Client: The target is a type II toxin-antitoxin system RelE/ParE family toxin from Corynebacterium.

Target sequence: MAGGFMYRNQIRWYAPGGESDPVSKREFKALSKEGQGALGAKLKRLAKAEIGLQDLRHIRGEIYEVRVQVGGNHYRAMLIQDSPVHYIILSCFFKNQRKTPKTELQKAEQRLKNWRNRN

Starting minibinder: MELTFEQKAVAVYRKYGKDFDKAYDAYEDKVESGKATEEDRVMNALFGYFYWNQDELKPIINQ

Predicted starting complex, target first:
Amino acid sequence: MAGGFMYRNQIRWYAPGGESDPVSKREFKALSKEGQGALGAKLKRLAKAEIGLQDLRHIRGEIYEVRVQVGGNHYRAMLIQDSPVHYIILSCFFKNQRKTPKTELQKAEQRLKNWRNRN
Amino acid sequence: MELTFEQKAVAVYRKYGKDFDKAYDAYEDKVESGKATEEDRVMNALFGYFYWNQDELKPIINQ
């Protein structure tokens, strides 16, 4: 728990079969260090309830997207709000000309389906 | 010689000490305002990187 702040929401990371190896967290950690920093900063604001879904881009169905920019690069996370106090990070990626929003959305949708089948 | 991003993140942590969370919030607010400079976005990223990667930074912190 970070001192000096009250966390009203928990950030959880999508894992296909368990909590020991969250694939969306590995995707986050694979981003550039600047990208992890910038994206992580906005995820912290969600954790503190300083922003909510109304401050994010709605993509489709339950899926929202956090967008950040640093160093001329764009970084994104696809997520849902699974309960009033929980966000599930479905995926993280660096936006480049080779990764389309449709491809990343399809991945996030499949992960959400898998999450729902277990929970 | 320029510090690595990790060394810069630790330097930010050390600079602010007990004020780390307050400074972090201020930089986040500036980024969200749409008026942040690139330097402000880099500072915000340094705070964020430290926040999410403290375990990886222990060797630098402990030097």

Consultant: Every structure and outcome here is a computed prediction, with nothing measured at the bench.

Client: Round one makes E6Q and Y49W in the binder. How does it fare?

Consultant: It ranks worse, so the starting design remains the incumbent. Gln6 in helix 1 still rests against target Lys33 but lacks the charge for Glu6's salt bridge. In helix 3, Trp49 meets target Lys33 and Gln36, just as tyrosine does. The lost charge pair is a plausible cost, though the two substitutions cannot be separated.

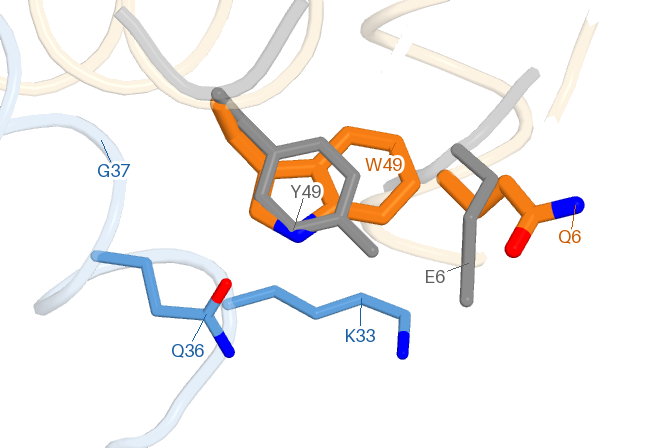
E6Q and Y49W near target Lys33, Gln36 and Gly37, with old side chains gray, new ones orange and target residues blue. Each close-up shows one of several predicted models, with close polar atoms joined by dashes; the discussion ignores those that don't recur across predictions.

Client: What about K8L with N53D?

Consultant: The calculation strongly disfavors them. Binder Lys8 has no lasting target contact, while Asn53, in the loop after helix 3, hydrogen-bonds to target Lys29 and Gln36. Aspartate gives up the amide's ability to donate a hydrogen bond, but the variant cannot be placed reliably, so the cause stays open.

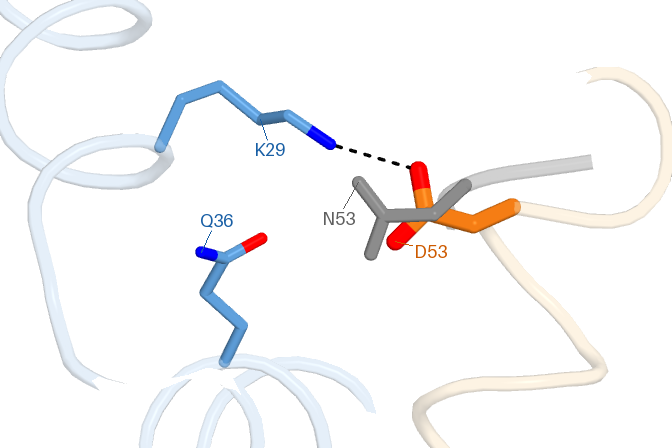
N53D beside target Lys29 and Gln36.

Client: And E38P with F47M, both in helix 3?

Consultant: That pair ranks far worse, with no dependable binding arrangement. In the incumbent, Glu38 hydrogen-bonds to the backbone of target Gly71, and Phe47 makes no consistent contact. Proline cannot supply that bond, and methionine might alter the binder's own packing, but neither effect is isolated.

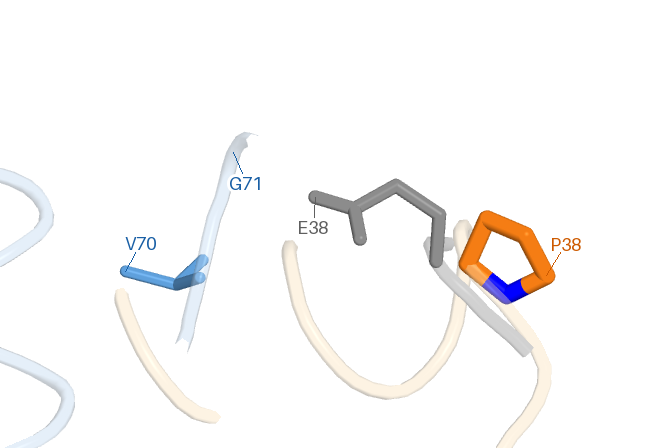
E38P laid onto the earlier pose, near target Val70 and Gly71.

Client: Round four combines E28A and W52F. What happens?

Consultant: It ranks better and becomes the incumbent. Binder Glu28 in helix 2 pairs with target Lys44 but also sits near the like-charged target Glu50; alanine drops both and only grazes target Ala41. In helix 3, Phe52 loses tryptophan's hydrogen bonds, keeps its packing against target Phe28, Gly40 and Leu43, and adds target Trp13.

The binder shifts, so its Asp21 pairs with target Lys44 while its Glu6 leaves target Lys33. Reduced repulsion, a better aromatic fit or both could explain the gain.

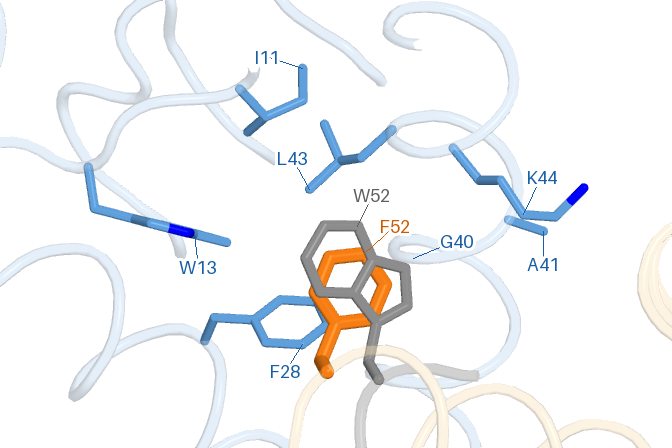
W52F among target Trp13, Phe28, Gly40 and Leu43.

Client: How do G48Q and Y51W do on that background?

Consultant: They are predicted to destabilize the complex greatly, and no trustworthy pose emerges. In the incumbent's helix 3, Gly48 brushes target Gly37, while Tyr51 lies against target Ala2, Phe5, Tyr7 and Lys44. Facing glycines let helices approach closely, so glutamine may lack room, though the larger ring could also interfere.

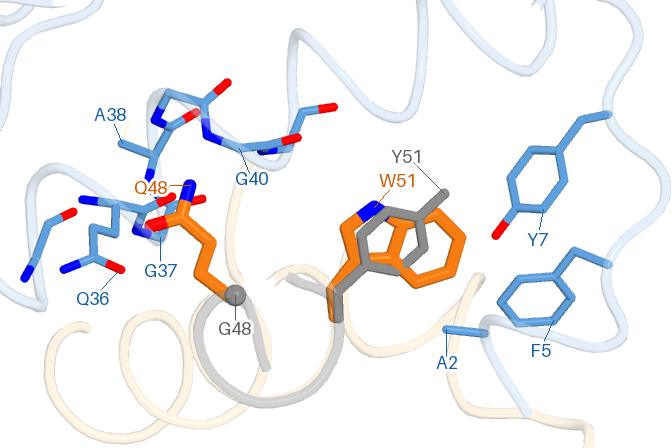
G48Q and Y51W laid onto the earlier pose, near target Phe5, Tyr7, Gly37 and Gly40.

Client: What does Y13K do alone?

Consultant: The calculation favors it, and it is carried forward with E28A and W52F. Neither tyrosine nor lysine at this helix 1 position holds a target contact. The only new proximity is between like charges, binder Glu38 and target Glu34, so the contacts do not explain the improvement.

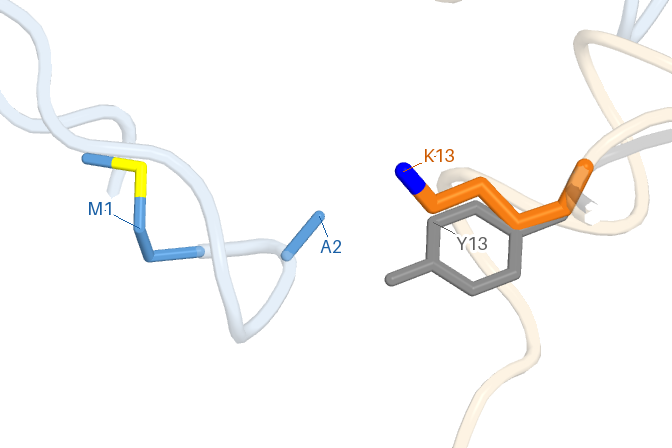
Y13K with target Met1 and Ala2.

Client: Round seven tries Y51F and N53Y.

Consultant: The ranking is essentially unchanged, and the incumbent stays. Binder Phe51 keeps tyrosine's packing partners and adds target Arg8. Binder Tyr53 lies against target Lys25, Phe28 and Lys29, whereas asparagine only skims target Lys29 and Gln36 in this pose. Broader contact does not automatically make a better design.

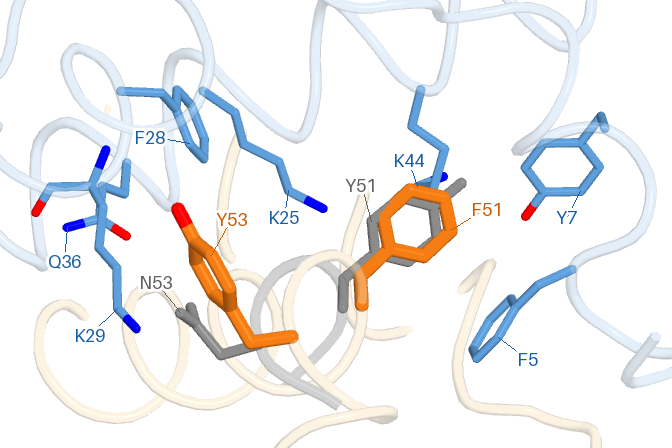
Y51F and N53Y with target Phe5, Tyr7, Lys25, Phe28 and Lys29.

Client: What comes of R41K with G48N?

Consultant: A far worse ranking. In helix 3, Lys41 preserves arginine's contact with target Glu34. Binder Asn48 presses on target Gln36 and Gly37, where glycine hardly makes contact. Meanwhile binder Ala45 and Tyr49 lose target Lys33, and binder Asp21 loses its salt bridge to target Lys44. This suggests that bulk at position 48 disturbs the fit, although R41K may contribute.

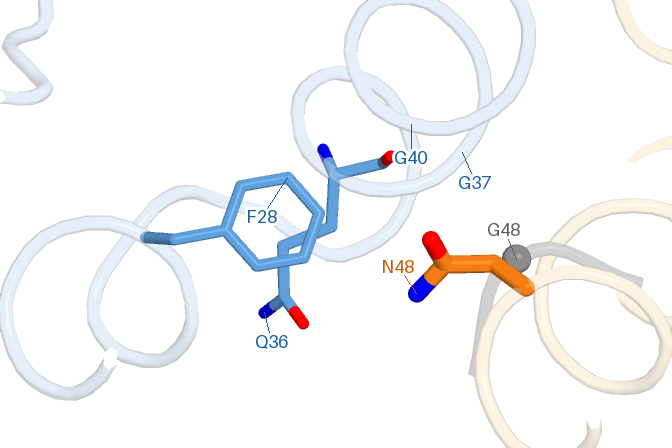
G48N near target Gln36, Gly37 and Gly40.

Client: And F5G together with Y49V?

Consultant: They are heavily disfavored by the calculation. The binder's Phe5 and Tyr49 both lean on target Lys33, whose long hydrocarbon stem suits aromatic rings. Valine keeps a contact, but glycine nearly loses it, and binder Arg41 comes away from target Glu34. Thinner packing or glycine's tendency to loosen a helix could be responsible.

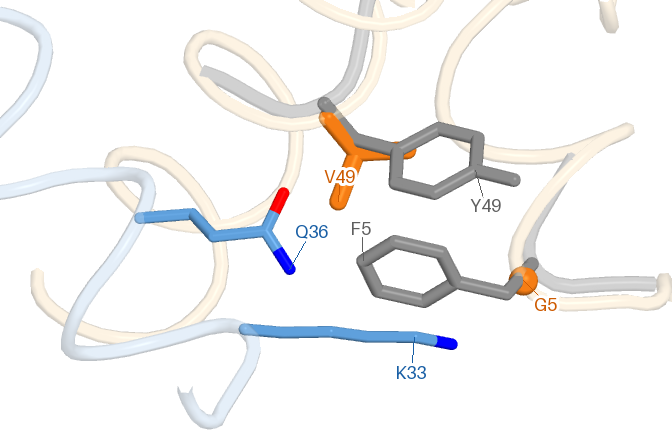
F5G and Y49V by target Lys33 and Gln36.

Client: Round ten is the single substitution Y24F.

Consultant: It ranks far below the incumbent. Binder Tyr24 in helix 2 hydrogen-bonds to the backbone of target Gly37 and Ala41. Phenylalanine still packs against target Ala41 and Lys44, but loses those bonds and the packing on Gly37. Since only a hydroxyl is removed, that group appears to be an important anchor on the target helix.

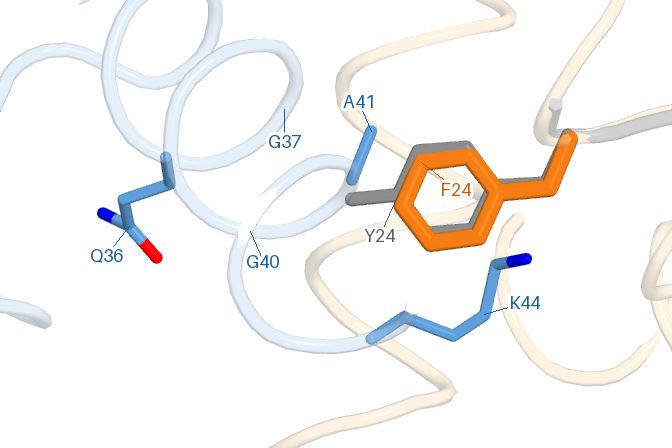
Y24F facing target Gly37, Ala41 and Lys44.

Client: How about Y51D and N53Q?

Consultant: The pair is predicted to destabilize the complex. Binder Asp51 gains a salt bridge to target Lys44 but abandons the target's Phe5 and Tyr7. Binder Gln53 engages target Lys29 and Gln36 more fully than asparagine, while binder Asp21 loses its salt bridge to target Lys48. The new polar contacts apparently do not repay the losses.

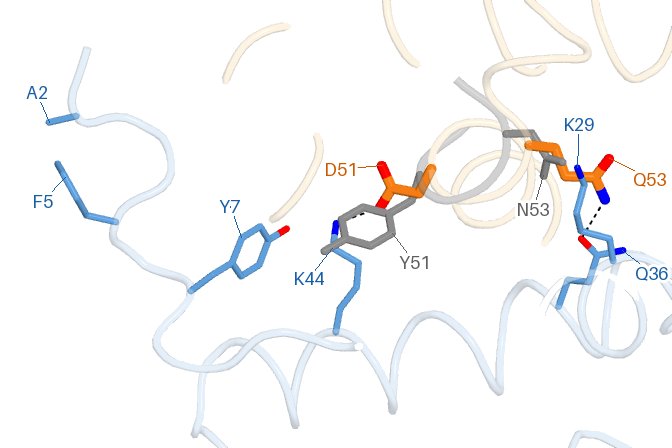
Y51D and N53Q with target Phe5, Tyr7, Lys29, Gln36 and Lys44.

Client: Round twelve brings E38P and Y51F together. What then?

Consultant: They rank about level with the incumbent and are not kept. Binder Pro38 removes the like-charge approach to target Glu34, and binder Phe51 retains target Phe5, Tyr7 and Lys44. Proline being tolerated here casts suspicion on F47M in round three, though the background differs.

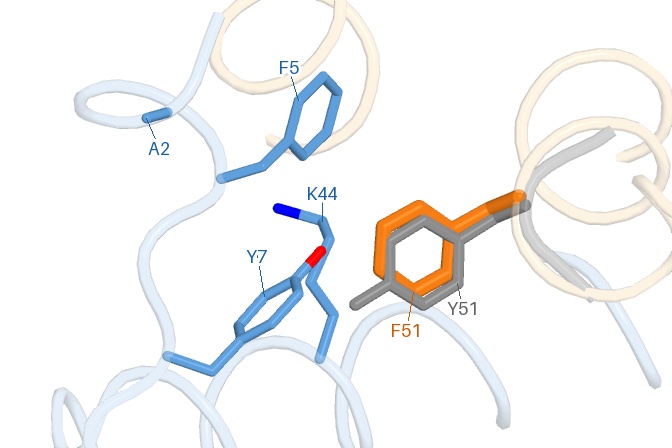
Y51F among target Ala2, Phe5, Tyr7 and Lys44.

Client: What is the outcome for F5W with N44D?

Consultant: They are predicted to stabilize the complex, and both join the incumbent. Binder Trp5 covers target Glu34 as well as Lys33. In helix 3, Asp44 trades asparagine's contact with target Gly37 for a salt bridge to target Arg45.

The pose moves: binder Glu6 regains target Lys33 and binder Tyr24 bonds to the backbone of target Arg45, while binder Asp21 lets go of target Lys44. A wider ring and an added acid both seem suited to this basic surface, but neither earns the credit alone.

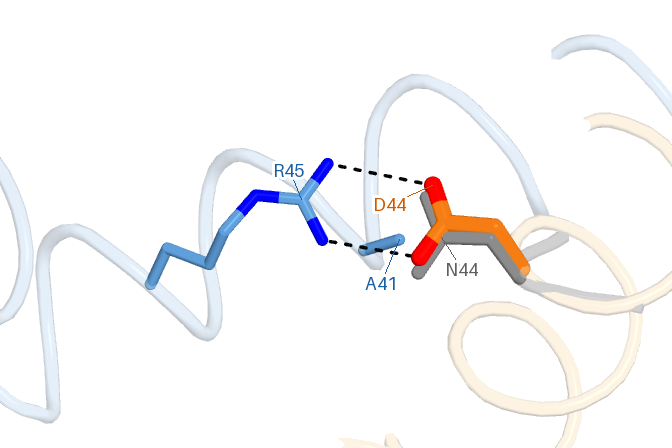
N44D near target Ala41 and Arg45, with the old binder laid onto the new pose.

Client: Next come A45H and G48Y.

Consultant: These rank far worse. The incumbent's Ala45 nestles against target Gly37 and Ala38, and its Gly48 lightly meets target Gly37, Gly40 and Ala41. The variant has no reliable placement, so crowding is an inference, but rings would be hard to fit between such close helices.

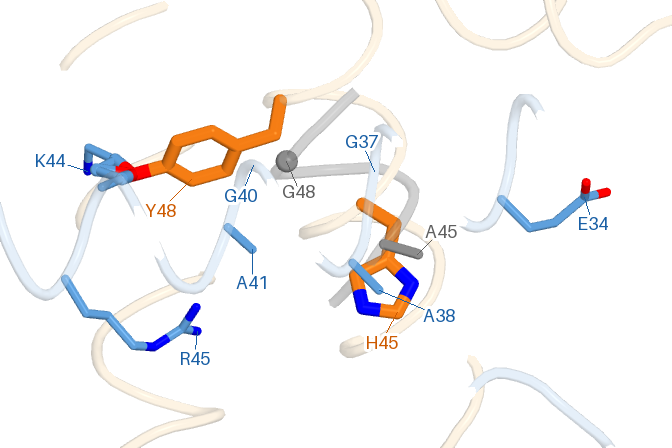
A45H and G48Y opposite target Gly37, Ala38, Gly40 and Ala41.

Client: And if G48Y is paired with E38D?

Consultant: The calculation strongly disfavors that too, again leaving the pose uncertain. Aspartate shortens the binder side chain that reaches the backbone of target Gly71. Still, position 38 tolerates proline in round twelve, while every variant replacing binder Gly48 does much worse, making tyrosine the likelier cause.

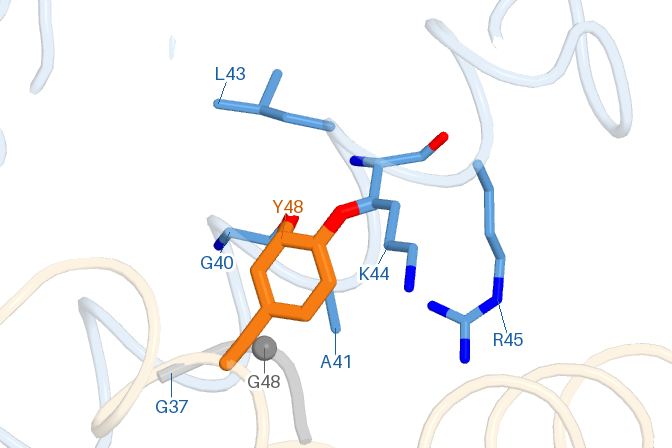
G48Y with target Gly37, Gly40, Ala41 and Leu43.

Client: Round sixteen makes Y24W and E38L. How does it rank?

Consultant: Worse than the incumbent. Binder Trp24 keeps the packing on target Ala41 and Lys44 but loses tyrosine's hydrogen bonds to target Ala41 and Arg45. Binder Leu38 cannot bond to target Gly71, and binder Phe52 slips off target Lys44. This agrees with the hydroxyl's importance in round ten, though either substitution could carry a cost.

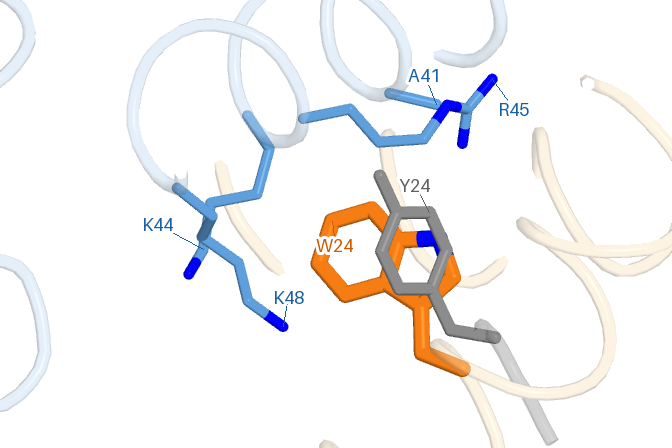
Y24W beside target Ala41, Lys44 and Arg45.

Client: What about Y49F by itself?

Consultant: It makes no appreciable difference, so tyrosine stays. Binder Phe49 holds on to target Lys33 and loses target Gln36. The hydroxyl seems dispensable here, in contrast to the one on binder Tyr24.

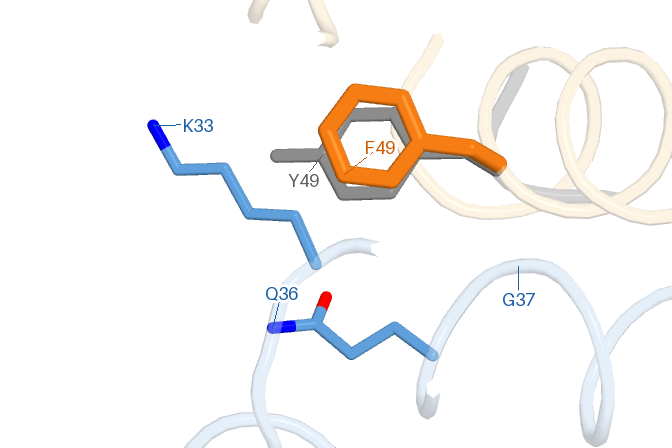
Y49F near target Lys33, Gln36 and Gly37.

Client: And D44E with Y49M?

Consultant: That combination is disfavored by the calculation. Binder Glu44 settles on target Gly37 and Ala38 without aspartate's salt bridge to target Arg45, and binder Met49 scarcely reaches target Lys33. The binder shifts, gaining salt bridges from its Asp25 to target Lys44 and Arg45 but losing the one from its Glu6 to target Lys33. The acid's length may matter, as may the missing ring.

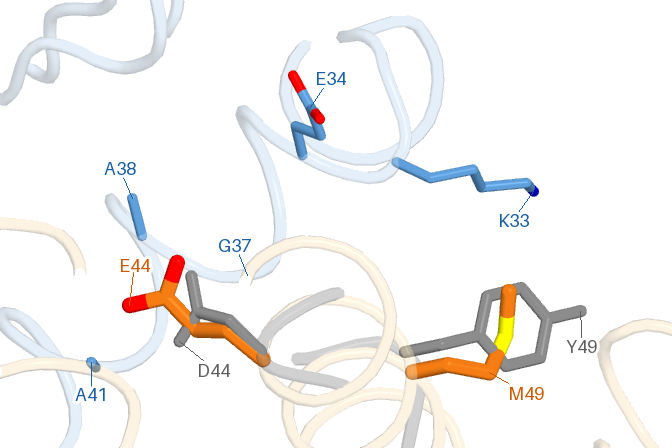
D44E and Y49M near target Lys33, Gly37 and Ala38, with the old binder laid onto the new pose.

Client: Which design is best overall?

Consultant: The incumbent from round thirteen, carrying F5W, Y13K, E28A, N44D and W52F. It ranks far better than the start, and its interface is predicted with confidence.

Its sequence: MELTWEQKAVAVKRKYGKDFDKAYDAYADKVESGKATEEDRVMDALFGYFYFNQDELKPIINQ

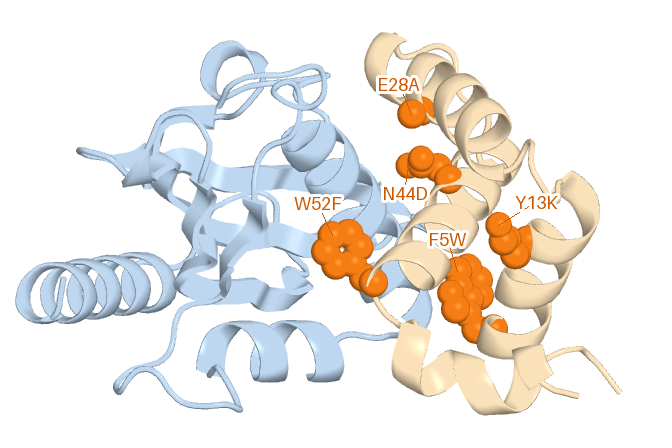
The final complex, with the target pale blue, the binder pale orange and side chains that differ from the start as orange spheres.

Client: So what does this target want from a binder?

Consultant: The predictions favor small residues at the center, with aromatic rings around them. Binder Ala45 and Gly48 face the target helix around Gly37, and binder Phe52 fits against target Trp13, Phe28 and Leu43. Rings at binder positions 5 and 49 flank target Lys33. Tyrosine and phenylalanine do similarly at binder position 49, and apparently at 51, but position 24 calls for tyrosine with its hydrogen-bonding hydroxyl.

Around this center, the favored design sets acids against the target's positive charges: binder Glu6 with target Lys33, Asp25 with Lys48, Glu32 with Lys42 and Arg45, Asp44 with Arg45, and Glu56 with Lys29. It has alanine at binder position 28, where glutamate approaches target Glu50, and lysine at position 13, whose benefit is unexplained.

The predictions argue most directly against removing the binder's Tyr24 hydroxyl. From paired substitutions, they also discourage enlarging binder positions 45 and 48, or giving up the rings at 5, 49 and 51.